The target is a STAS/SEC14 domain-containing protein from an unclassified Sphingomonas, and our sequence may be just one domain of it. The site combines helical surface, neighbouring loops and a little strand.

Here is the target: MNGTFDIVVDADRDLVVMRLAGFFDADTLGRFLAARAVAARQLRCGPNRHLSLTDISAISIQAQDMVAAFGAVLADPSFRSRRLAFVVATSLARVQLRRALGRRIDHDVAFFTDHAAAMRWLLTADARQVAA

And here is our starting binder, an antibody Fv: VH: EVKLHQSGAELVNPGASVKISCKAPGYSLTIPRVEWVKQRPGHGLEWIGEIDVEYGATNYNEKFKDKATFTADTSSNTAYMQLSSLTSDDSAVYYCAKYRFGYWGQGTTVTVSS VL: DIELTQSPSSMYASLGERVTITCKASQDIDKALNWFQQKPGKSPKTLIYHTDRLQDGVPSRFSGSGSGQDYSLIISSLEFEDMGIYYCLQNYSYPYTFGGGTKLELK

Predicted starting complex, target first:
């Protein structure tokens, strides 16, 4: 099953919604990153000021080199959103993804199994809390 | 020139509450997020907060968190702001606006009687 | 809160004159700055968003510029209908805040 992706920009919410499914190879990842860069031009905010929802609920188990490649993508500050929500199918996927992020001081990242819950979290700016 | 439609002027007693509505005209424009703004005579503009009509998510200016309550009716694409425990300091024109302030309502004058 | 300081607070200008109004933020707001015009008895009207993007229906004599903390609204050739009060707004971080306004009068 070949990897697929879909990227939709909601400029009225400064929001990028991405859906990733199936197995990714390096070529598909490269096309995804290029498409994301093009889509980001539709945003009306400055760099890194957007919200992101990444739905990986239909993603297959990836090969280890692709897991590492996705980790590098998440670590790249040039594409970091102001807040990032993941929609995942299982608690195992959440644990694996949180471990991939855990070495970095990522600011506002959260995990959901429900798209509407993810959206409500993204759209609500809670009181500023200082992480230790 | 699209404009948002707000409910009419209110004359109210101190301590009362008022609820202001804000709605996009027609079907050509969906207003997913609504900003609320206060303007007193001789004063500038103050951002009260915002609500996402579809998801009900709210963000309040801390100055107004105990004064204003936002709600929305997704089926009618209508946002509401309720102002409670009114005092003379709440007498103002209140505006709604689309997210990023692209379109503004006509304003709703609230007058709190002495 | 991010403070916006507009200058001047009021001014007189002649028809056809180039007018510049400034807005200084208390911190870098990464071009998240918007400009509004308000005429007496009317609601505000958006002129410019994201520093330099012209709102639909706004005459091309209006333009914006800036970065970091320093932003400007420019009217290239003043028209009679441009009289009113001009406000800046930052939407970089909550709470969103407005400048104190600039009253533009003909003379």
């Amino acid at each position: 099953m070949n990897g697929t992706f879909d990227i939709v920009v909601d400029a009225d919410r400064d929001l990028v919604v991405m859906r990733l499914a199936g197995f990714f190879d390096a070529d598909t990842l490269g096309r995804f990153l290029a498409a994301r860069a093009v889509a980001a031009r539709q945003l009306r905010c400055g760099p890194n000021r957007h919200l992101s929802l990444t739905d990986i609920s239909a993603i297959s188990i990836q090969a280890q080199d692709m897991v590492a490649a996705f980790g590098a993508v998440l670590a790249d500050p040039s594409f970091r959103s102001r807040r990032l929500a993941f929609v995942v199918a299982t608690s195992l996927a959440r644990v694996q993804l949180r471990r991939a992020l855990g070495r970095r001081i990522d600011h506002d990242v959260a995990f959901f199994t429900d798209h509407a819950a993810a959206m409500r979290w993204l759209l609500t700016a809670d009181a500023r809390q200082v992480a230790a | 020139e699209v404009k948002l439609h707000q409910s009419g002027a209110e004359l109210v007693n101190p301590g009362a509450s008022v609820k202001i509505s804000c709605k996009a005209p027609g079907y050509s424009l969906t207003i997913p997020r609504v900003e609320w703004v206060k303007q007193r005579p001789g004063h500038g503009l103050e951002w009260i907060g915002e609500i996402d009509v579809e998801y009900g998510a709210t963000n309040y200016n801390e100055k107004f968190k105990d004064k204003a309550t936002f709600t929305a009716d997704t089926s009618s694409n209508t946002a509401y702001m309720q102002l409670s425990s009114l005092t003379s300091d709440d007498s103002a024109v209140y505006y709604c606006a689309k997210y990023r302030f692209g379109y503004w309502g006509q304003g709703t004058t609230v007058t709190v009687s002495s | 809160d991010i403070e916006l300081t507009q200058s001047p607070s009021s001014m007189y200008a002649s028809l056809g004159e180039r007018v510049t109004i400034t807005c200084k933020a208390s911190q870098d707001i990464d071009k998240a700055l918007n400009w509004f015009q308000q005429k007496p008895g009317k609601s505000p009207k958006t002129l410019i968003y994201h520093t330099d993007r012209l709102q639909d229906g706004v005459p091309s004599r209006f333009s914006g510029s800036g970065s970091g903390q320093d932003y400007s609204l420019i009217i290239s050739s003043l028209e009679f209908e441009d009289m009113g009060i001009y406000y800046c707004l930052q939407n970089y971080s909550y709470p969103y805040t407005f400048g104190g306004g600039t009253k533009l009068e003909l003379k």

H: and L: mark the binder's heavy and light chains, numbered sequentially rather than by an antibody scheme; residues without a prefix are the target's. Nobody has measured affinity here, so every structure and outcome is a prediction.

We begin with H:Asn59Tyr, in CDR-H2. Judged against the running best, our starting design, its predicted hold on the target is far looser. The asparagine hydrogen-bonds to the backbone of Leu123 and Ala125 and rests against Thr124 and Ala125. With tyrosine, no reliable pose emerges, perhaps because the ring cannot fit where the small amide does.

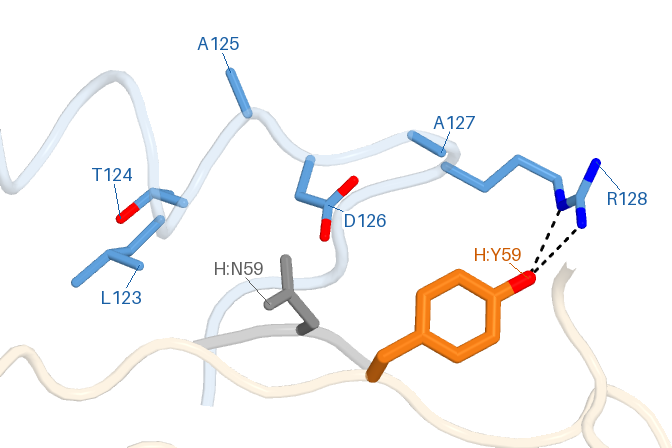
H:Asn59Tyr near target Leu123, Thr124 and Ala125, with the old side chain gray, the new one orange and the target's residues blue. Here and below, any dashes link polar atoms that lie close in one sampled model; the text goes by what most predictions agree on, which may be fewer bonds.

Next comes H:Gly102Arg, in CDR-H3, which is predicted to perform on a par with the running best. The glycine has no stable contact, while the arginine sits near the like-charged Arg44. The pose shifts: H:Arg100 gains contacts with Asp12, but H:Lys98 loses its salt bridge there. Gains and losses may cancel, and we keep glycine.

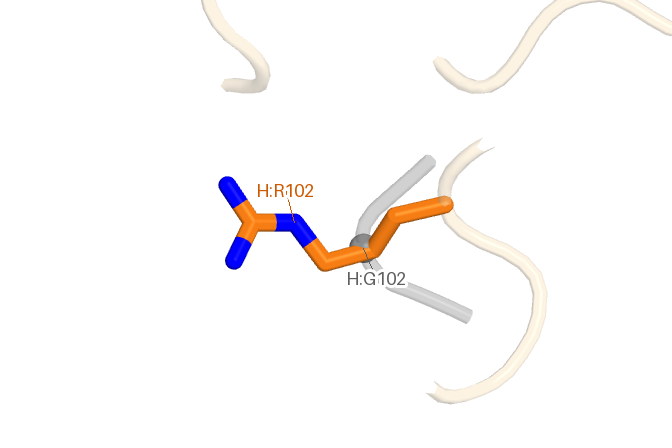
H:Gly102Arg, with no target residue near enough to draw.

In CDR-L3, the L:Tyr92Asp variant is expected to bind about as well. The backbone hydrogen bond to Arg49 survives, and the tyrosine's packing against that arginine gives way to a salt bridge. That looks like an even trade, so tyrosine stays.

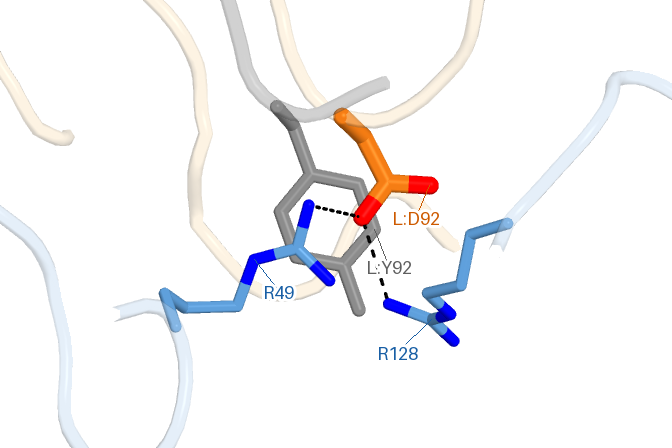
L:Tyr92Asp with target Arg49 and Arg128.

Round four puts L:Arg53Leu in CDR-L2: likely on par with the running best. The arginine only grazes Leu43 and Arg44, and the leucine makes no lasting contact. There seems little to lose or gain, and we leave it behind.

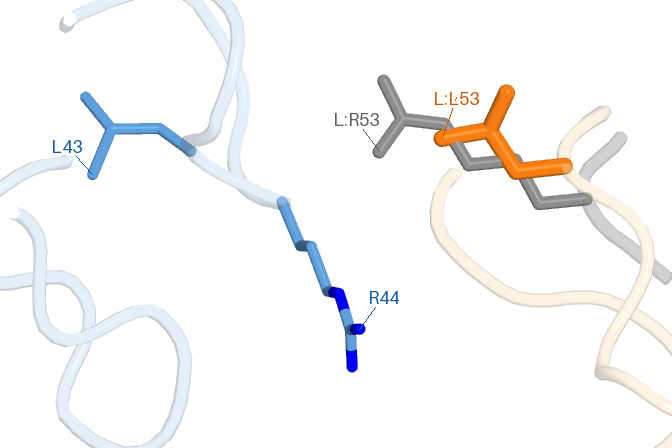
L:Arg53Leu with target Leu43 and Arg44.

For H:Asn59Phe, predicted affinity falls sharply. The asparagine's backbone hydrogen bonds cannot be made by phenylalanine, and again no trustworthy pose appears. Both rings fare badly, with or without a hydroxyl, which suggests that this spot needs a compact, polar side chain.

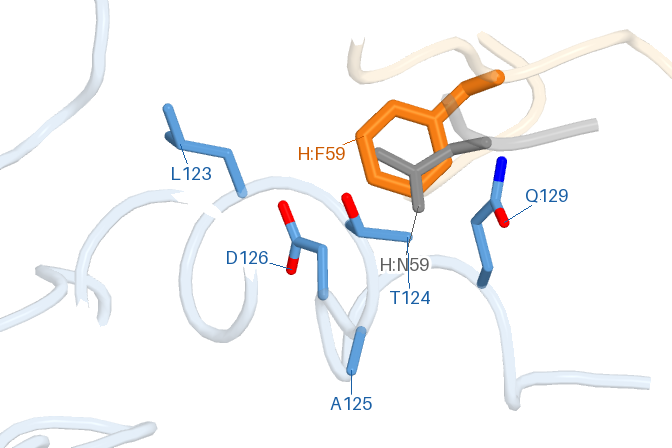
H:Asn59Phe near target Leu123, Thr124 and Ala125.

With H:Pro32Met, in CDR-H1, the modelled hold is neither firmer nor looser. The proline brushes Asp12 and Arg13, whereas methionine packs against Arg13. The light chain picks up contacts with Leu43, Arg44 and Gly46, while H:Arg100 stops packing against Arg44. The added contacts bring no clear benefit, and we still carry the starting design.

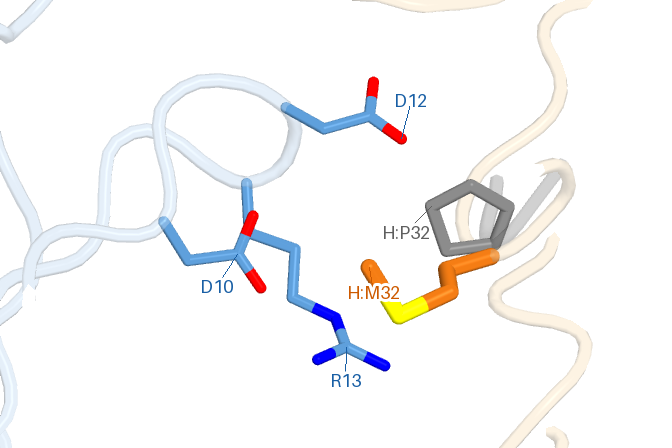
H:Pro32Met with target Asp10, Asp12 and Arg13.

Back in CDR-H3, the H:Tyr99Gly form is predicted to perform better than the running best. The tyrosine lies against Asp12 and hydrogen-bonds to Asp14; glycine only skims Asp12 and Arg44. H:Lys98 also loses its salt bridge to Asp12. But H:Ile31 and H:Arg100 now pack against Asp12, and H:Pro32 against Arg13, so removing the ring may let its neighbours settle closer. We carry glycine forward.

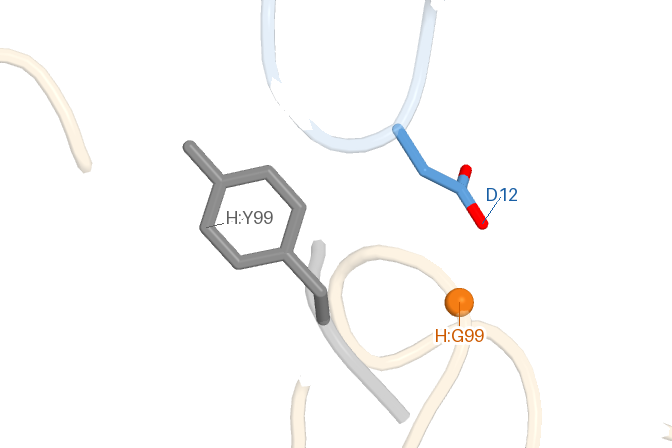
H:Tyr99Gly with target Asp12, the old binder laid onto the new pose.

The H:Tyr55Trp variant, in CDR-H2, is expected to bind worse. The tyrosine spans Arg13 and the helix residues Ala116, Met119 and Leu123. Tryptophan keeps the helix but loses Arg13, and H:Ile31 lets go of Asp12. The larger ring apparently fits this space less well, so we keep tyrosine.

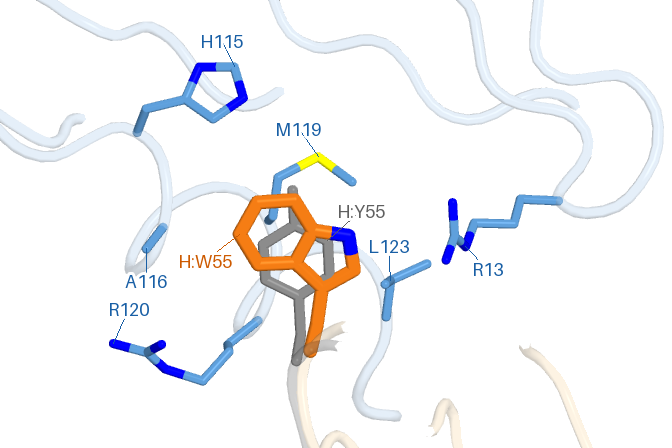
H:Tyr55Trp with target Arg13, Ala116, Met119 and Leu123.

Round nine combines H:Ala57Val, H:Gly102Arg and L:Tyr94Gln: likely a better binder than the running best. In CDR-H2, alanine reaches only Leu123, while the branched valine covers Arg120, Leu123 and Thr124, and nearby H:Tyr55 gains Arg120. H:Arg102 now forms a salt bridge with Asp12, though it remains near Arg44. In CDR-L3, glutamine gives up the tyrosine's packing on Ala125 for glancing contact. This round cannot divide the credit, and all three substitutions go forward.

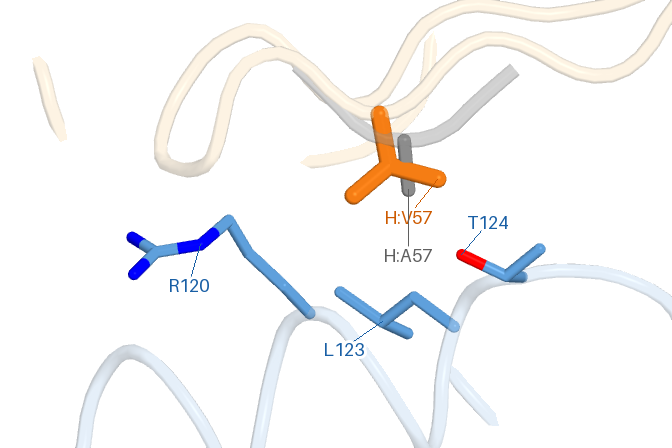
H:Ala57Val with target Arg120, Leu123 and Thr124.

For H:Asp52Lys, in CDR-H2, computed affinity drops steeply. The aspartate forms a salt bridge with Arg13 and touches Leu123; with lysine there is no dependable pose. The likely cause is the loss of that charge pair, perhaps compounded by repulsion. Aspartate stays.

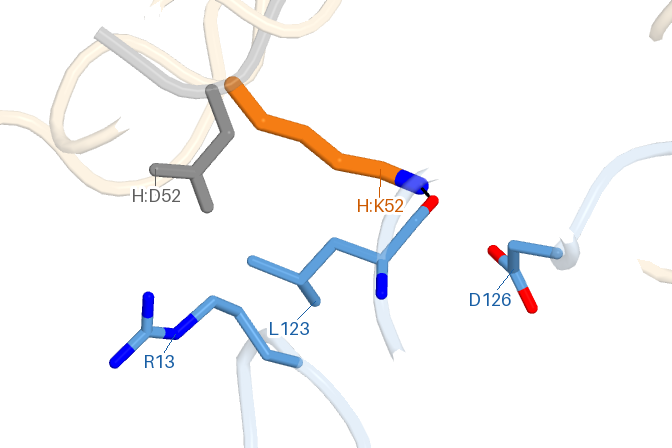
H:Asp52Lys with target Arg13, Leu123 and Asp126.

With the framework substitution L:Tyr49Val, the predicted hold is essentially unchanged. The tyrosine leans on Arg44, the shorter valine makes no regular contact, and L:Arg53 comes near Arg44's like charge. That packing seems dispensable, but with nothing gained we retain it.

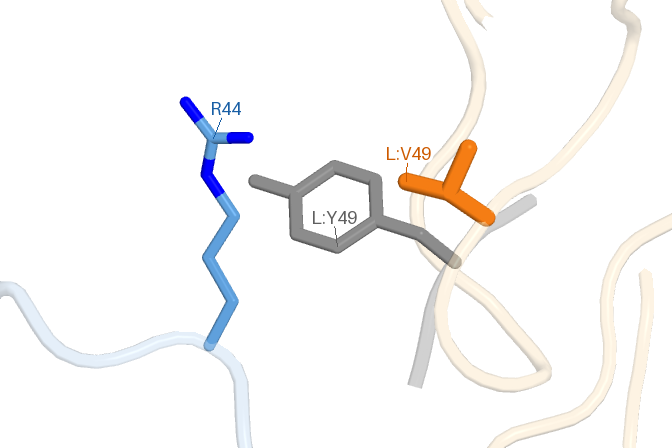
L:Tyr49Val with target Arg44.

Now H:Val57Ala, which is predicted to perform worse than the running best. Contact shrinks from Arg120, Leu123 and Thr124 to Leu123 alone. H:Tyr55 loses Arg120, and the light chain loses contacts with Leu43 and Cys45. This reversal isolates the valine and shows that it contributes, probably by filling space against the helix. We keep it.

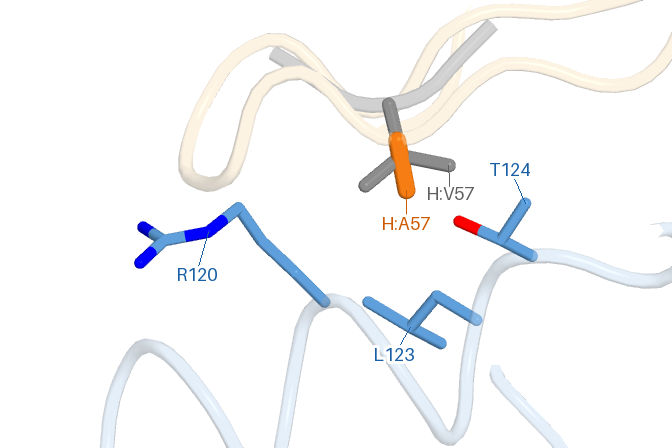
H:Val57Ala with target Arg120, Leu123 and Thr124.

We revisit H:Tyr55Trp, now beside the valine, and it is expected to bind worse. Tryptophan holds Ala116, Met119 and Leu123 but gives up both Arg13 and Arg120. New hydrogen bonds elsewhere, to the backbone of Asp12 and Gly46, do not rescue it. Arg13 is lost in both backgrounds, which supports keeping tyrosine for its fit.

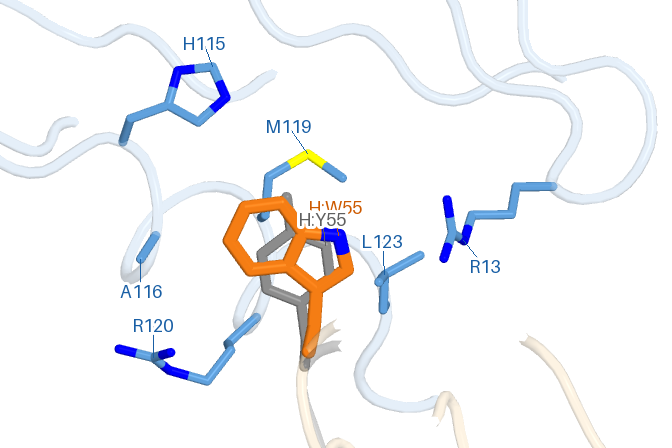
H:Tyr55Trp with target Arg13, Ala116, Met119, Arg120 and Leu123.

Then H:Asp52Gln: likely a far poorer binder than the running best. Glutamine is polar but cannot replace the salt bridge to Arg13, and no convincing pose is found. Since a neutral residue fares badly too, repulsion alone cannot explain the lysine result. The short, negative side chain itself seems to matter.

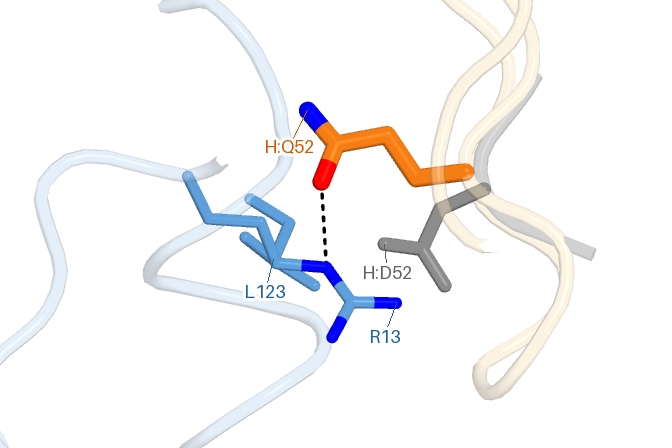
H:Asp52Gln with target Arg13 and Leu123.

For H:Arg33Ser, H:Gly99Asp and L:Tyr92Arg together, predicted affinity falls a long way. In CDR-H1, serine loses the arginine's faint touch on Leu123. Aspartate puts negative charge beside Asp12, which glycine merely skimmed. L:Arg92 still packs against Arg49, but loses the backbone hydrogen bond and brings a like charge. H:Arg102 also loses its bridge to Asp12. Two charge clashes are a plausible cause, though we cannot blame any one substitution, and none is kept.

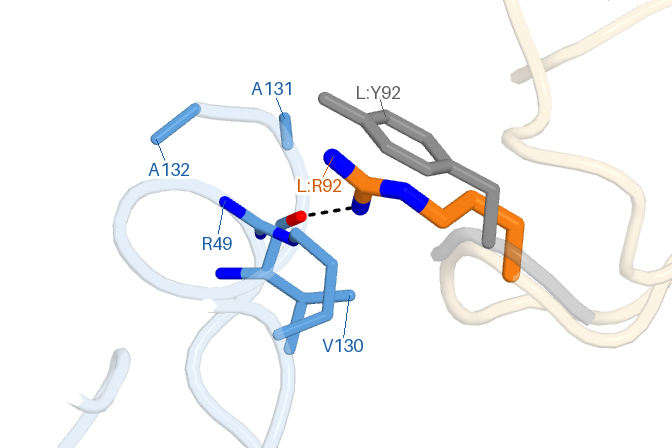
L:Tyr92Arg with target Arg49, Val130, Ala131 and Ala132.

With L:Gln55Glu, in CDR-L2, the modelled hold is firmer than that of the running best. The glutamine has no persistent contact, while glutamate forms a salt bridge with Arg44, and L:His50 moves its packing from Cys45 to Gly46. The side chains are nearly the same shape, so charge is the likely reason. We keep it.

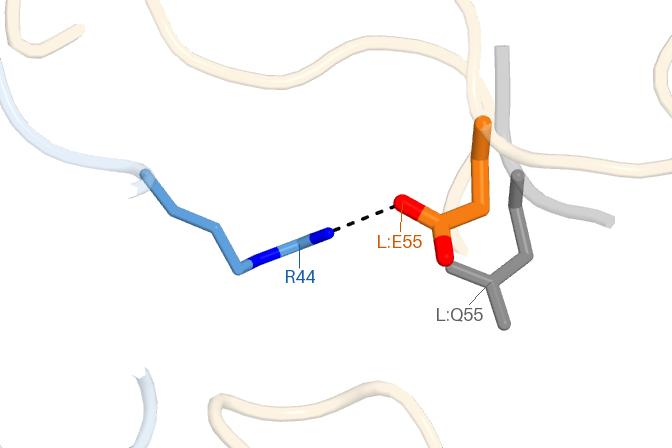
L:Gln55Glu with target Arg44.

That gives us the overall best, carrying H:Ala57Val, H:Tyr99Gly, H:Gly102Arg, L:Gln55Glu and L:Tyr94Gln. It is predicted to bind far better than the start, with a confidently modelled interface.

Here is its sequence: VH: EVKLHQSGAELVNPGASVKISCKAPGYSLTIPRVEWVKQRPGHGLEWIGEIDVEYGVTNYNEKFKDKATFTADTSSNTAYMQLSSLTSDDSAVYYCAKGRFRYWGQGTTVTVSS VL: DIELTQSPSSMYASLGERVTITCKASQDIDKALNWFQQKPGKSPKTLIYHTDRLEDGVPSRFSGSGSGQDYSLIISSLEFEDMGIYYCLQNYSQPYTFGGGTKLELK

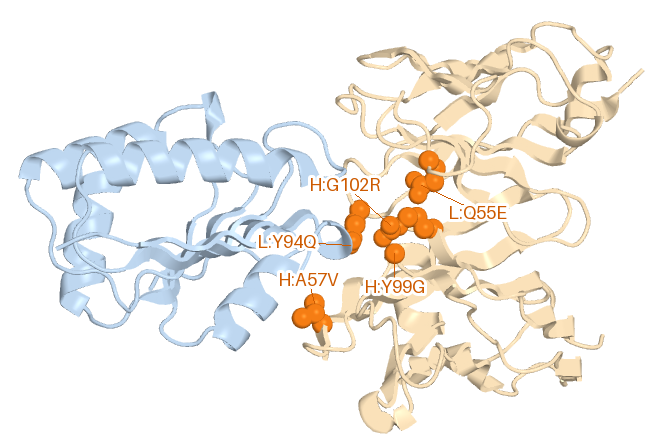
The whole final complex, with the target pale blue, the binder pale orange and the side chains that differ from the start as orange spheres.

So what does this target want? The predictions favor negative charge facing its arginines: H:Asp52 at Arg13, accompanied by the untested H:Glu54, and L:Glu55 at Arg44. H:Arg100, also untested, answers the target's Asp14. Against the helix they favor close-fitting packing, with H:Tyr55 spanning Arg13 and the Ala116 to Leu123 face, and H:Val57 covering Arg120, Leu123 and Thr124. They favor the small amide of H:Asn59 for the backbone of Leu123 and Ala125, and glycine over tyrosine at H:99, beside Asp12.

There is more freedom at H:32, L:49 and L:53, and L:92 accepts tyrosine or aspartate opposite Arg49. Neither H:Arg102, whose bridge to Asp12 is absent from the final model, nor L:Gln94 has a demonstrated benefit of its own. The predictions argue against aromatic rings at H:59, tryptophan at H:55, shrinking H:57 to alanine and removing the negative charge at H:52. More tentatively, they argue against placing like charges beside Asp12 and Arg49.